Reading the interface of a minibinder against a Pseudomonas DUF3630 protein

The target is a DUF3630 domain-containing protein from Pseudomonas: MKNKIPPSELSIEKMHSGRSCLNLTSSVDWECFPDYADFILELLGGSIISKSDGADVRIWEVLIDNEYFFLAFDDFPVMITLESKSPQGDDYLPAFKALLVEKS

The starting design is a 68-residue minibinder: QSKAERLAIALERLRGKADRNGVDPAKADAIMRELRAEVADYLENGEGIAEWSFRRHLRFRVVAVINQ

Predicted complex (target, then binder):
Amino acid sequence: MKNKIPPSELSIEKMHSGRSCLNLTSSVDWECFPDYADFILELLGGSIISKSDGADVRIWEVLIDNEYFFLAFDDFPVMITLESKSPQGDDYLPAFKALLVEKS
Amino acid sequence: QSKAERLAIALERLRGKADRNGVDPAKADAIMRELRAEVADYLENGEGIAEWSFRRHLRFRVVAVINQ
């Protein structure tokens, strides 16, 4: 997969839950999400724990550096995100962003 | 399309979801009134909260009503 991490799309935002997320891309569609997820997790050193696919969302639980996150696809508008589930997960996101910027 | 227009469309889709899943019309009306109020608040005060996350929250609220 070429050019899957445009630096201009990487941003950290707050979710409705109050947890932080790292926005990854709006350029990868539903069908390409699995390959993109594998690519991101290889770069971050993570693994997939479980997959939950709904009609219009894919929410995959992943483990990175002994913390659990959600790697998720939404489709209105298209957005793929790495979502924190804890205060400690929030603290990891800047480092993940920096790593992805370096490897882009 | 503005954020307000995108969220109006999202609400229309969520009403359709409730209707297709047999939600009582009075309950569907009630949840939609609540969601319209949440959207208005988000447009006024939700700066810094990701739109996709807010939209998932709205969907979750409707799914909860469907599952009652």
């Amino acid at each position: 997969m070429k050019n899957k991490i445009p630096p201009s799309e990487l941003s950290i935002e707050k979710m409705h839950s109050g947890r932080s997320c790292l926005n990854l891309t709006s350029s990868v569609d539903w069908e390409c999400f699995p390959d993109y997820a594998d690519f991101i997790l290889e770069l971050l050193g993570g693994s997939i724990i479980s997959k939950s696919d709904g009609a219009d969302v894919r929410i995959w639980e992943v483990l990175i550096d002994n913390e659990y996150f959600f790697l998720a696809f939404d489709d209105f508008p298209v957005m793929i995100t790495l979502e924190s589930k804890s205060p400690q997960g929030d603290d990891y996101l800047p480092a993940f962003k920096a790593l992805l910027v370096e490897k882009s | 399309q503005s954020k307000a227009e995108r969220l109006a469309i999202a609400l229309e889709r969520l009403r359709g979801k409730a209707d297709r899943n047999g939600v009582d019309p009075a309950k569907a009306d009630a949840i939609m009134r609540e969601l319209r109020a949440e959207v208005a608040d988000y447009l006024e005060n939700g700066e810094g909260i990701a739109e996709w996350s807010f939209r998932r929250h709205l969907r979750f609220r409707v799914v909860a009503v469907i599952n009652q």

The site spans strands and loops of the target. The strands supply nonpolar Met15, Cys21, Ile59 and Met79 among polar neighbors and the acids Asp74 and Glu83. The loops add His16, Phe76, Pro77 and the acids Asp56 and Asp75. The binder meets this surface with helix 3, the loop before it and part of helix 1. Every structure and binding outcome here is computed, and none is measured. Each candidate is made from the parent, the best design so far, and compared with it.

Is the candidate with G48Y and H57N predicted to be a stronger binder than the parent, or a weaker one? A weaker one. In the parent, binder Gly48 in the loop forms a backbone hydrogen bond with target Lys14, and binder His57 in helix 3 rests on target His16. The candidate has no reliable bound structure, and the effects of its two mutations cannot be separated.

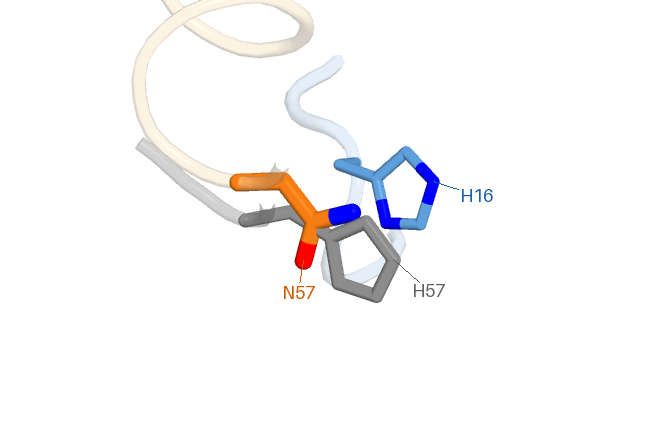
H57N beside target His16, with the old side chain gray, the new one orange and the target's residues blue. These views use one predicted model apiece and draw its polar contacts as dashes; only those that persist from model to model count as bonds in the text.

Does predicted binding get worse or better with S53Q? Worse, most likely. Binder Ser53 in helix 3 lies against target Met15 and hydrogen bonds to the backbone of target His16. The candidate cannot be placed with confidence, perhaps because glutamine is too long for such a close approach.

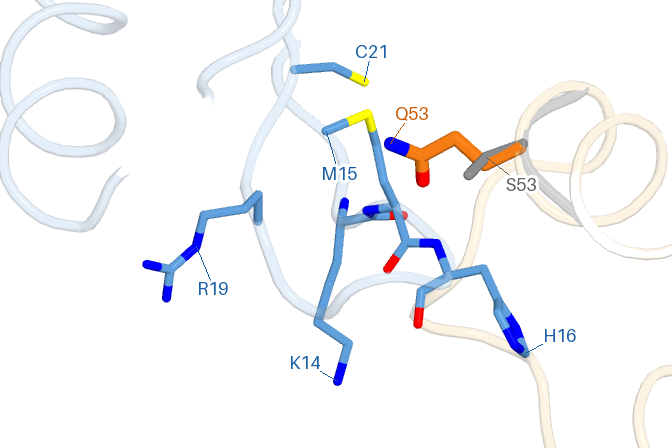
S53Q laid onto the parent's pose, near target Met15, His16 and Cys21.

What is the expected consequence of G48Q with H57I? Reduced binding. The binder positions facing target Lys14 and His16 change again, and again no dependable complex emerges. Isoleucine may be a poor substitute for a flat ring, or the loop may need glycine's flexibility.

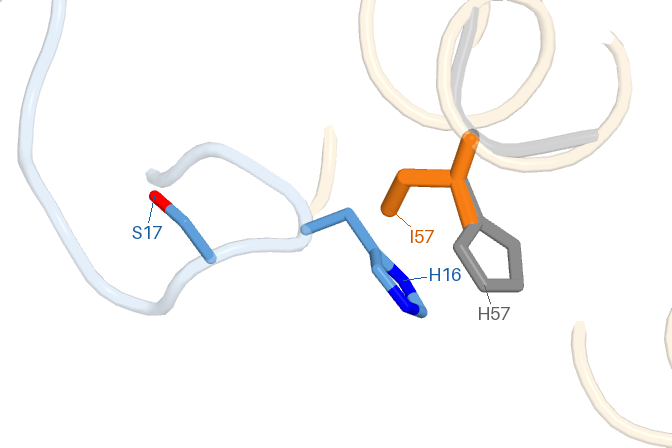
H57I superimposed on the parent's pose, beside target His16 and Ser17.

In which direction does R56H move modelled binding, if any? Downward. Binder Arg56 in helix 3 forms salt bridges with target Asp74 and Glu83. Histidine is shorter and mostly neutral, so it probably cannot serve both acids, and the candidate's placement is uncertain.

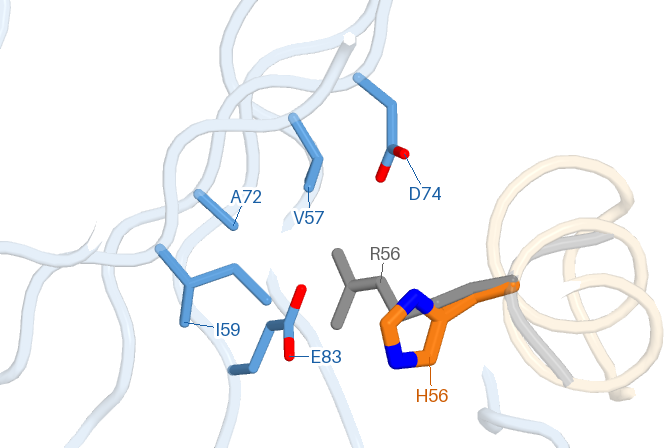
R56H laid onto the parent's pose, facing target Ile59, Asp74 and Glu83.

Does R59K bring stronger predicted binding than the parent's? Yes, far stronger. Binder Arg59 in helix 3 pairs with target Asp56 and Asp74. Lysine keeps both salt bridges, adds another to target Asp75 and lies against target Asp56 and Phe76. The charge is the same, so its more compact tip may simply fit this acidic cluster better. This candidate becomes the parent.

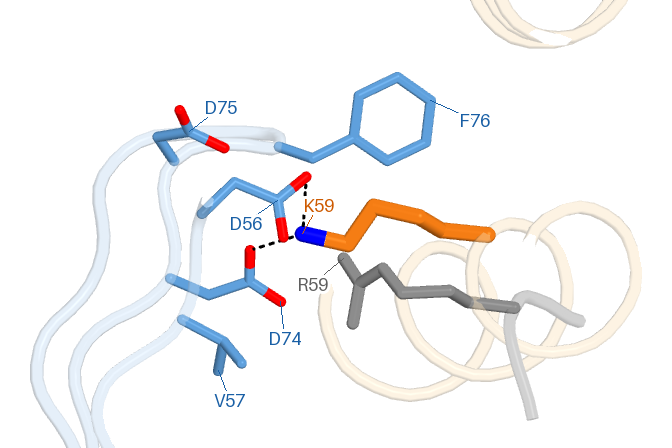
R59K among target Asp56, Asp74, Asp75 and Phe76.

Does R55K with R56T leave computed binding unchanged? No, it falls sharply. In helix 3, binder Arg55 hydrogen bonds to the backbone of target Phe76 and leans on that residue and Pro77, while binder Arg56 bridges its two acids. No trustworthy complex is found. Threonine's lack of charge and reach is a plausible cause, though either mutation could contribute.

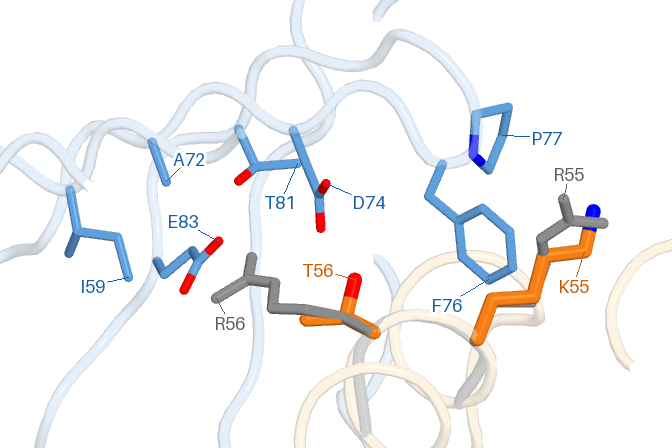
R55K and R56T laid onto the parent's pose, near target Asp74, Phe76, Pro77 and Glu83.

Which better describes the candidate with R55H and R56K, a stronger predicted binder or a weaker one? A much weaker one. It has no settled position on the target, even though binder position 56 stays positive. Lysine may not span target Asp74 and Glu83 as arginine does, but the accompanying histidine leaves that unproven.

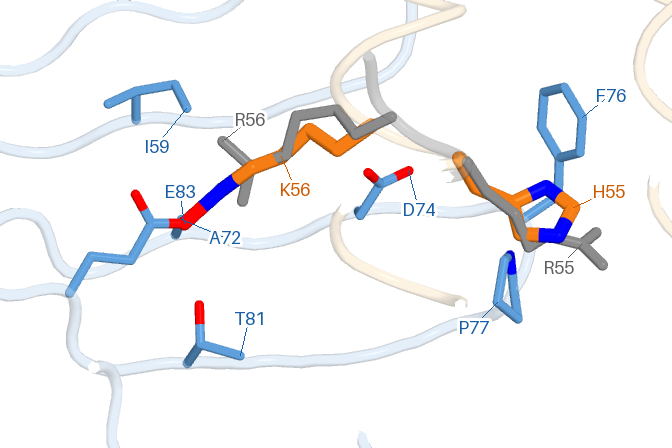
R55H and R56K with target Asp74, Phe76, Pro77 and Glu83.

Is binding expected to get worse or better with K17L and W52H? Worse, most likely. Binder Lys17 in helix 1 forms a salt bridge with target Asp56, whereas leucine makes no lasting contact. Binder Trp52 in helix 3 covers target Met15, Cys21, Met79, Thr81 and Glu83. The smaller histidine keeps the hydrogen bond to target Asn23 but covers only Met79 and Thr81.

Elsewhere, binder Arg56 gains contact with target Ile59, binder Ala10 and Leu14 leave target Phe76, and binder Lys59 loses target Asp74. Both mutations may share the cost.

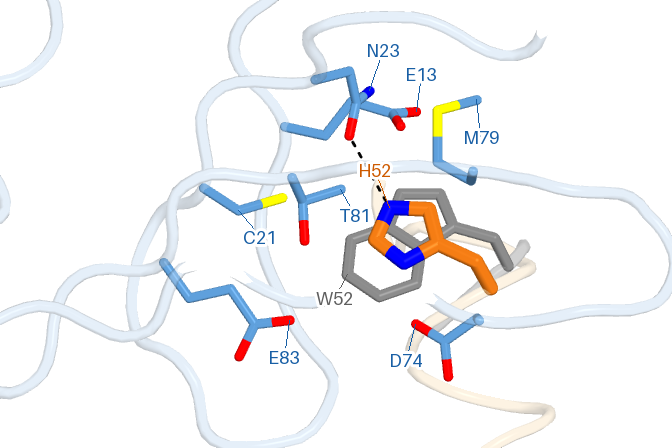
W52H over target Cys21, Asn23, Met79 and Thr81.

How would you sum up the predicted effect of F54Y with K59I? Greatly reduced binding. Binder Phe54 in helix 3 only grazes target His16, while binder Lys59 engages the acidic cluster. The candidate yields no reliable pose. Placing uncharged isoleucine among acids seems the likelier problem, although it is not tested alone.

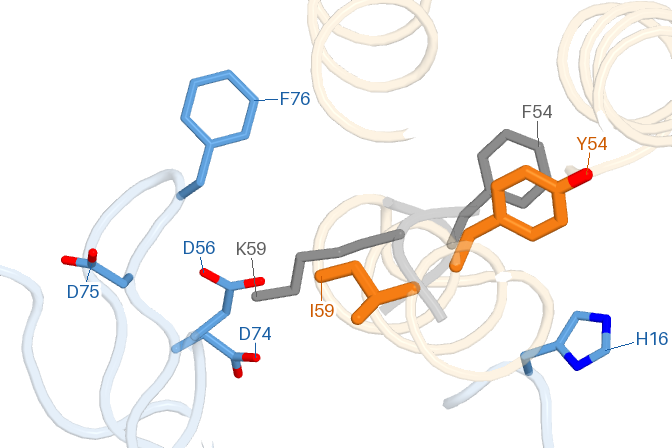
F54Y and K59I with target His16, Asp56, Asp74 and Asp75.

Which way does computed binding move with R55V? Steeply downward. Valine merely brushes target Phe76, giving up arginine's hydrogen bond and its contact with target Pro77. Binder Lys17 picks up target Asp75 and the backbone of Ala55, and binder Arg20 pairs with target Asp56. However, binder Ala50 loses target Glu13 and its backbone bond to Lys14, and binder Trp52 loses target Cys21. This suggests that the binder shifts away from the strand edge.

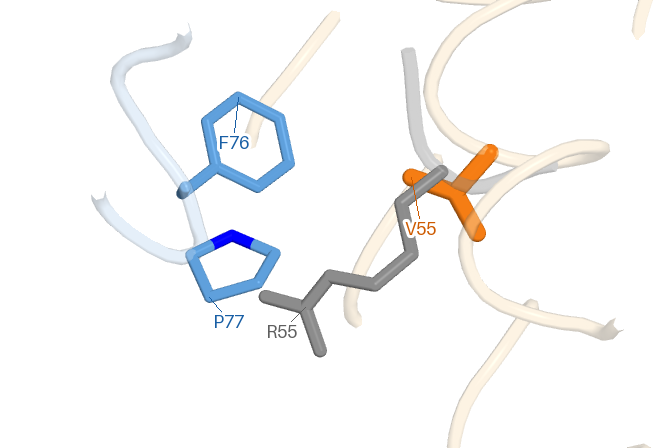
R55V next to target Phe76 and Pro77.

Does G48E with R55P bring about stronger modelled binding? Yes, stronger binding is predicted. At binder position 48, glutamate only skims target Lys14, as glycine does in this parent, and proline at 55 hardly reaches target Phe76. The gains lie nearby, where binder Glu51, Trp52 and Phe54 settle against target Pro77, Asp74 and His16, respectively.

Proline sheds the same arginine contacts as valine, so those contacts are not indispensable. The pair may adjust the shape of the loop and the start of helix 3, but neither mutation can take sole credit. Both pass into the new parent alongside R59K.

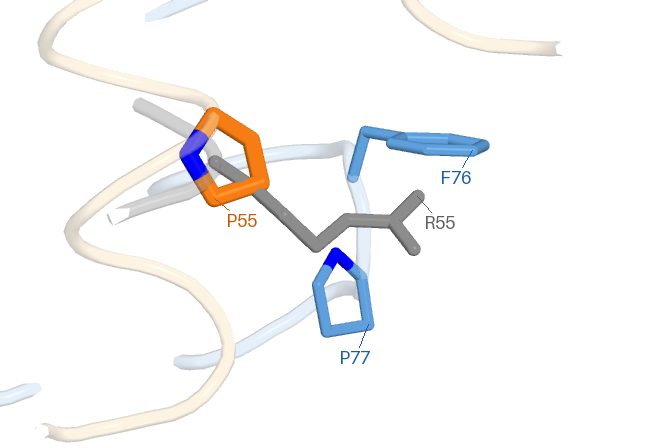
R55P next to target Phe76 and Pro77.

Does F54K leave predicted binding unchanged? No, it drops a long way. Binder Phe54 now rests on target His16, and the lysine candidate finds no convincing placement. A flexible, charged chain probably cannot replace the ring's flat surface.

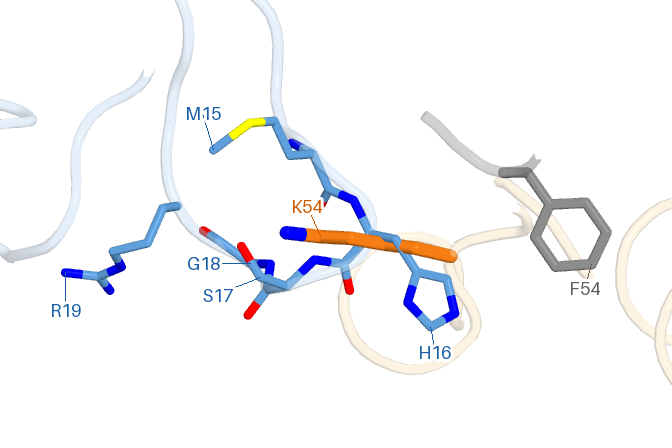
F54K overlaid on the parent's pose, near target Met15, His16 and Arg19.

Do P55Y and R56Y make a stronger predicted binder or a weaker one? A far weaker one. Binder Pro55 has little contact with the target, but binder Arg56 lies against target Asp74 and pairs with it and Glu83. The bound structure becomes uncertain, plausibly through lost charge, added bulk or both.

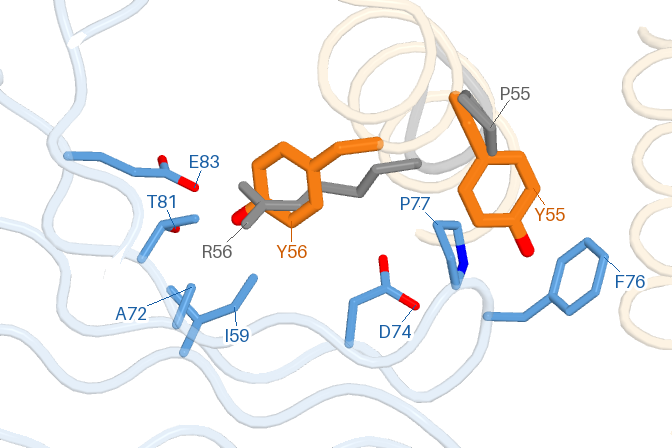
P55Y and R56Y with target Asp74, Phe76, Pro77 and Glu83.

Does modelled binding get worse or better with H57Y? Much worse, most likely. Tyrosine sits against target His16 just as binder His57 does, so the contacts do not explain the loss.

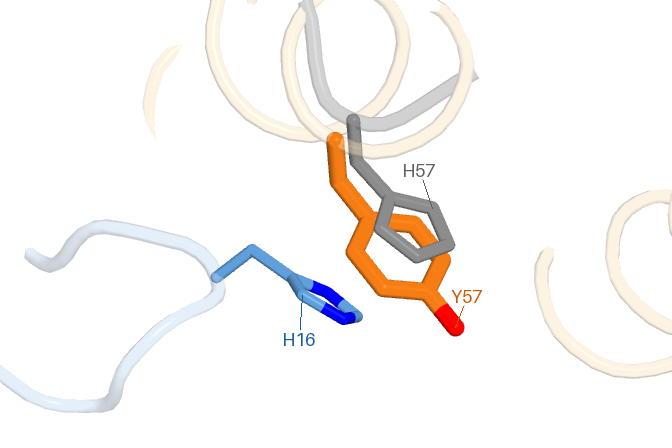
H57Y beside target His16.

What is the computed consequence of E48M? Sharply reduced binding. Binder Glu48 scarcely meets target Lys14, yet the methionine candidate has no dependable pose. Direct contacts offer no explanation, though an effect on the loop's shape is possible.

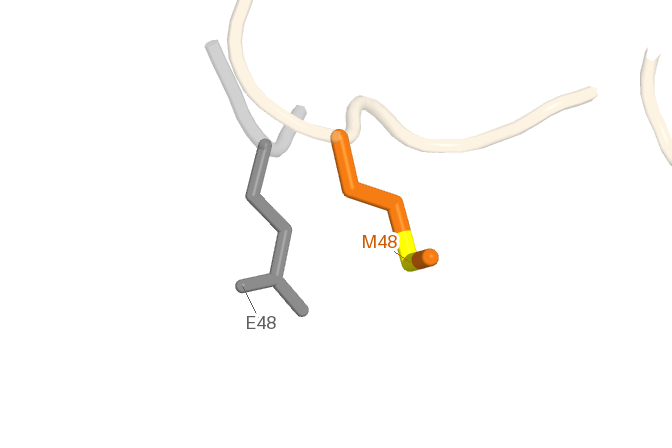
E48M laid onto the parent's pose, with no target residue close enough to draw.

In which direction does I49M shift expected binding? Downward, by a wide margin. Binder Ile49 in the loop nestles against target Lys14, Met15 and His16. Methionine holds no consistent contact, and binder Arg56 also stops packing against target Asp74. Both side chains are nonpolar, so isoleucine's branched shape appears to matter.

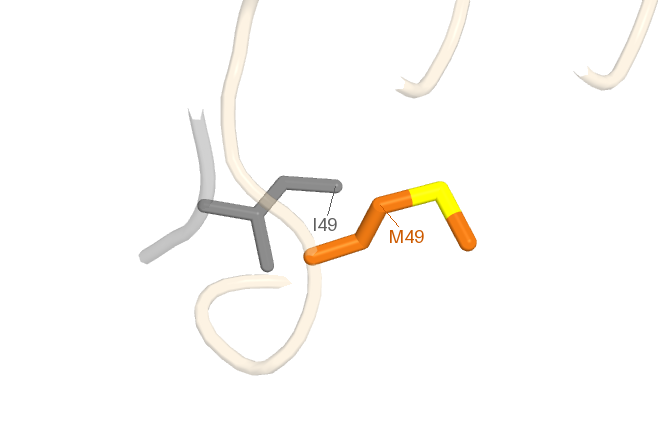
I49M with the old binder laid onto the new pose and no target residue near enough to draw.

Does R6D bring stronger predicted binding than the parent's? No, it weakens greatly. Binder Arg6 in helix 1 makes only glancing contact with target Phe76, and the candidate cannot be placed reliably. That contact explains little, but reversing a positive charge may be costly when approaching an acidic site.

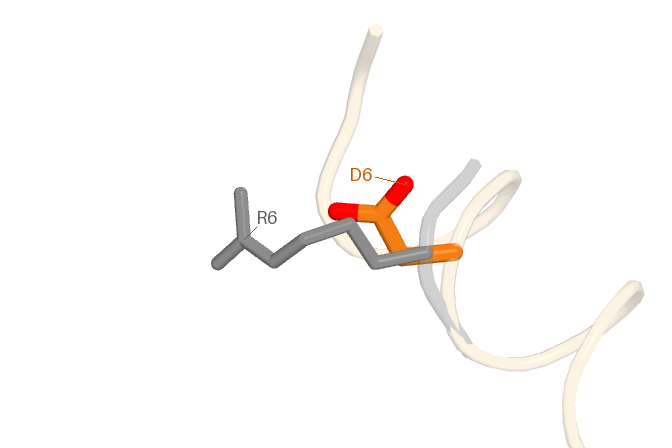
R6D, with no target residue close enough to be shown.

Does W52H with K59Y leave modelled binding unchanged? No, it goes down. Binder His52 touches target Asp74, Met79 and Thr81 but lacks tryptophan's wider coverage and its hydrogen bond to Asn23. Binder Tyr59 lies against target Asp56, Val57 and Phe76, without lysine's salt bridges to Asp56 and Asp75. Binder Arg13 gains a salt bridge to target Asp56, while binder Arg56 loses its packing against target Asp74. The new contacts apparently fail to compensate, and the parent stands.

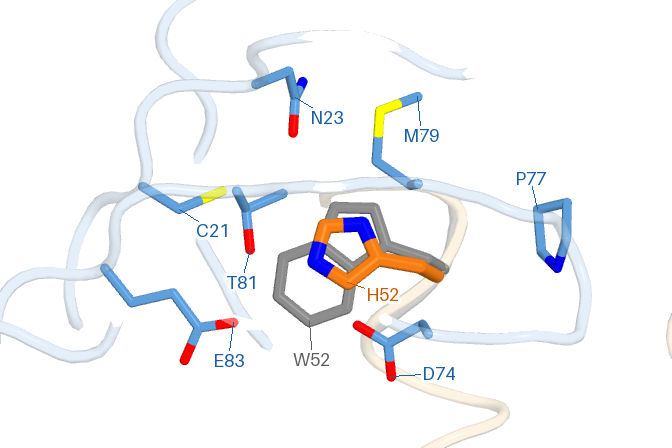
W52H among target Asn23, Asp74, Met79 and Thr81.

The best design overall carries G48E, R55P and R59K and is predicted to bind far better than the start, with a confidently modelled interface: QSKAERLAIALERLRGKADRNGVDPAKADAIMRELRAEVADYLENGEEIAEWSFPRHLKFRVVAVINQ

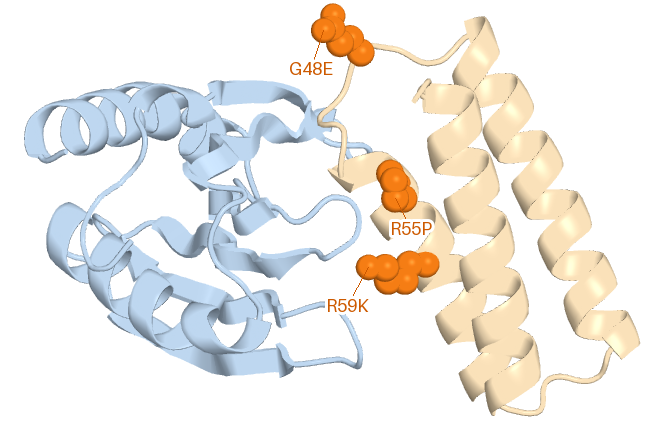
The whole final complex, with the target pale blue, the binder pale orange and the side chains that differ from the start as orange spheres.

The predictions favor a broad aromatic side chain over the target's strands and positive charges facing its acids. Binder Trp52 supplies the first, covering the patch around target Met15, Cys21 and Met79 and hydrogen bonding to Asn23. For the charges, binder Arg56 pairs with target Asp74 and Glu83, binder Lys59 with target Asp56 and Asp75, and binder Lys17 with target Asp56. At binder position 59, lysine is much preferred to arginine.

Around the target stretch from Lys14 to His16, the favored binder has branched Ile49, a backbone hydrogen bond from Ala50, small polar Ser53 and the rings of Phe54 and His57. Binder Ile9, Ala10 and Arg13 cover target Phe76, binder Phe60 meets target Ile59, and binder Glu48 and Pro55 are favored as a pair. Candidates that shrink binder Trp52 or remove those positive charges all fare worse, though mostly with a second mutation present. The predictions also argue against lengthening binder Ser53, placing lysine at 54 or valine at 55, and assuming that mild-looking mutations such as I49M and H57Y, or changes at the binder's lightly contacting Arg6 and Glu48, come free of cost.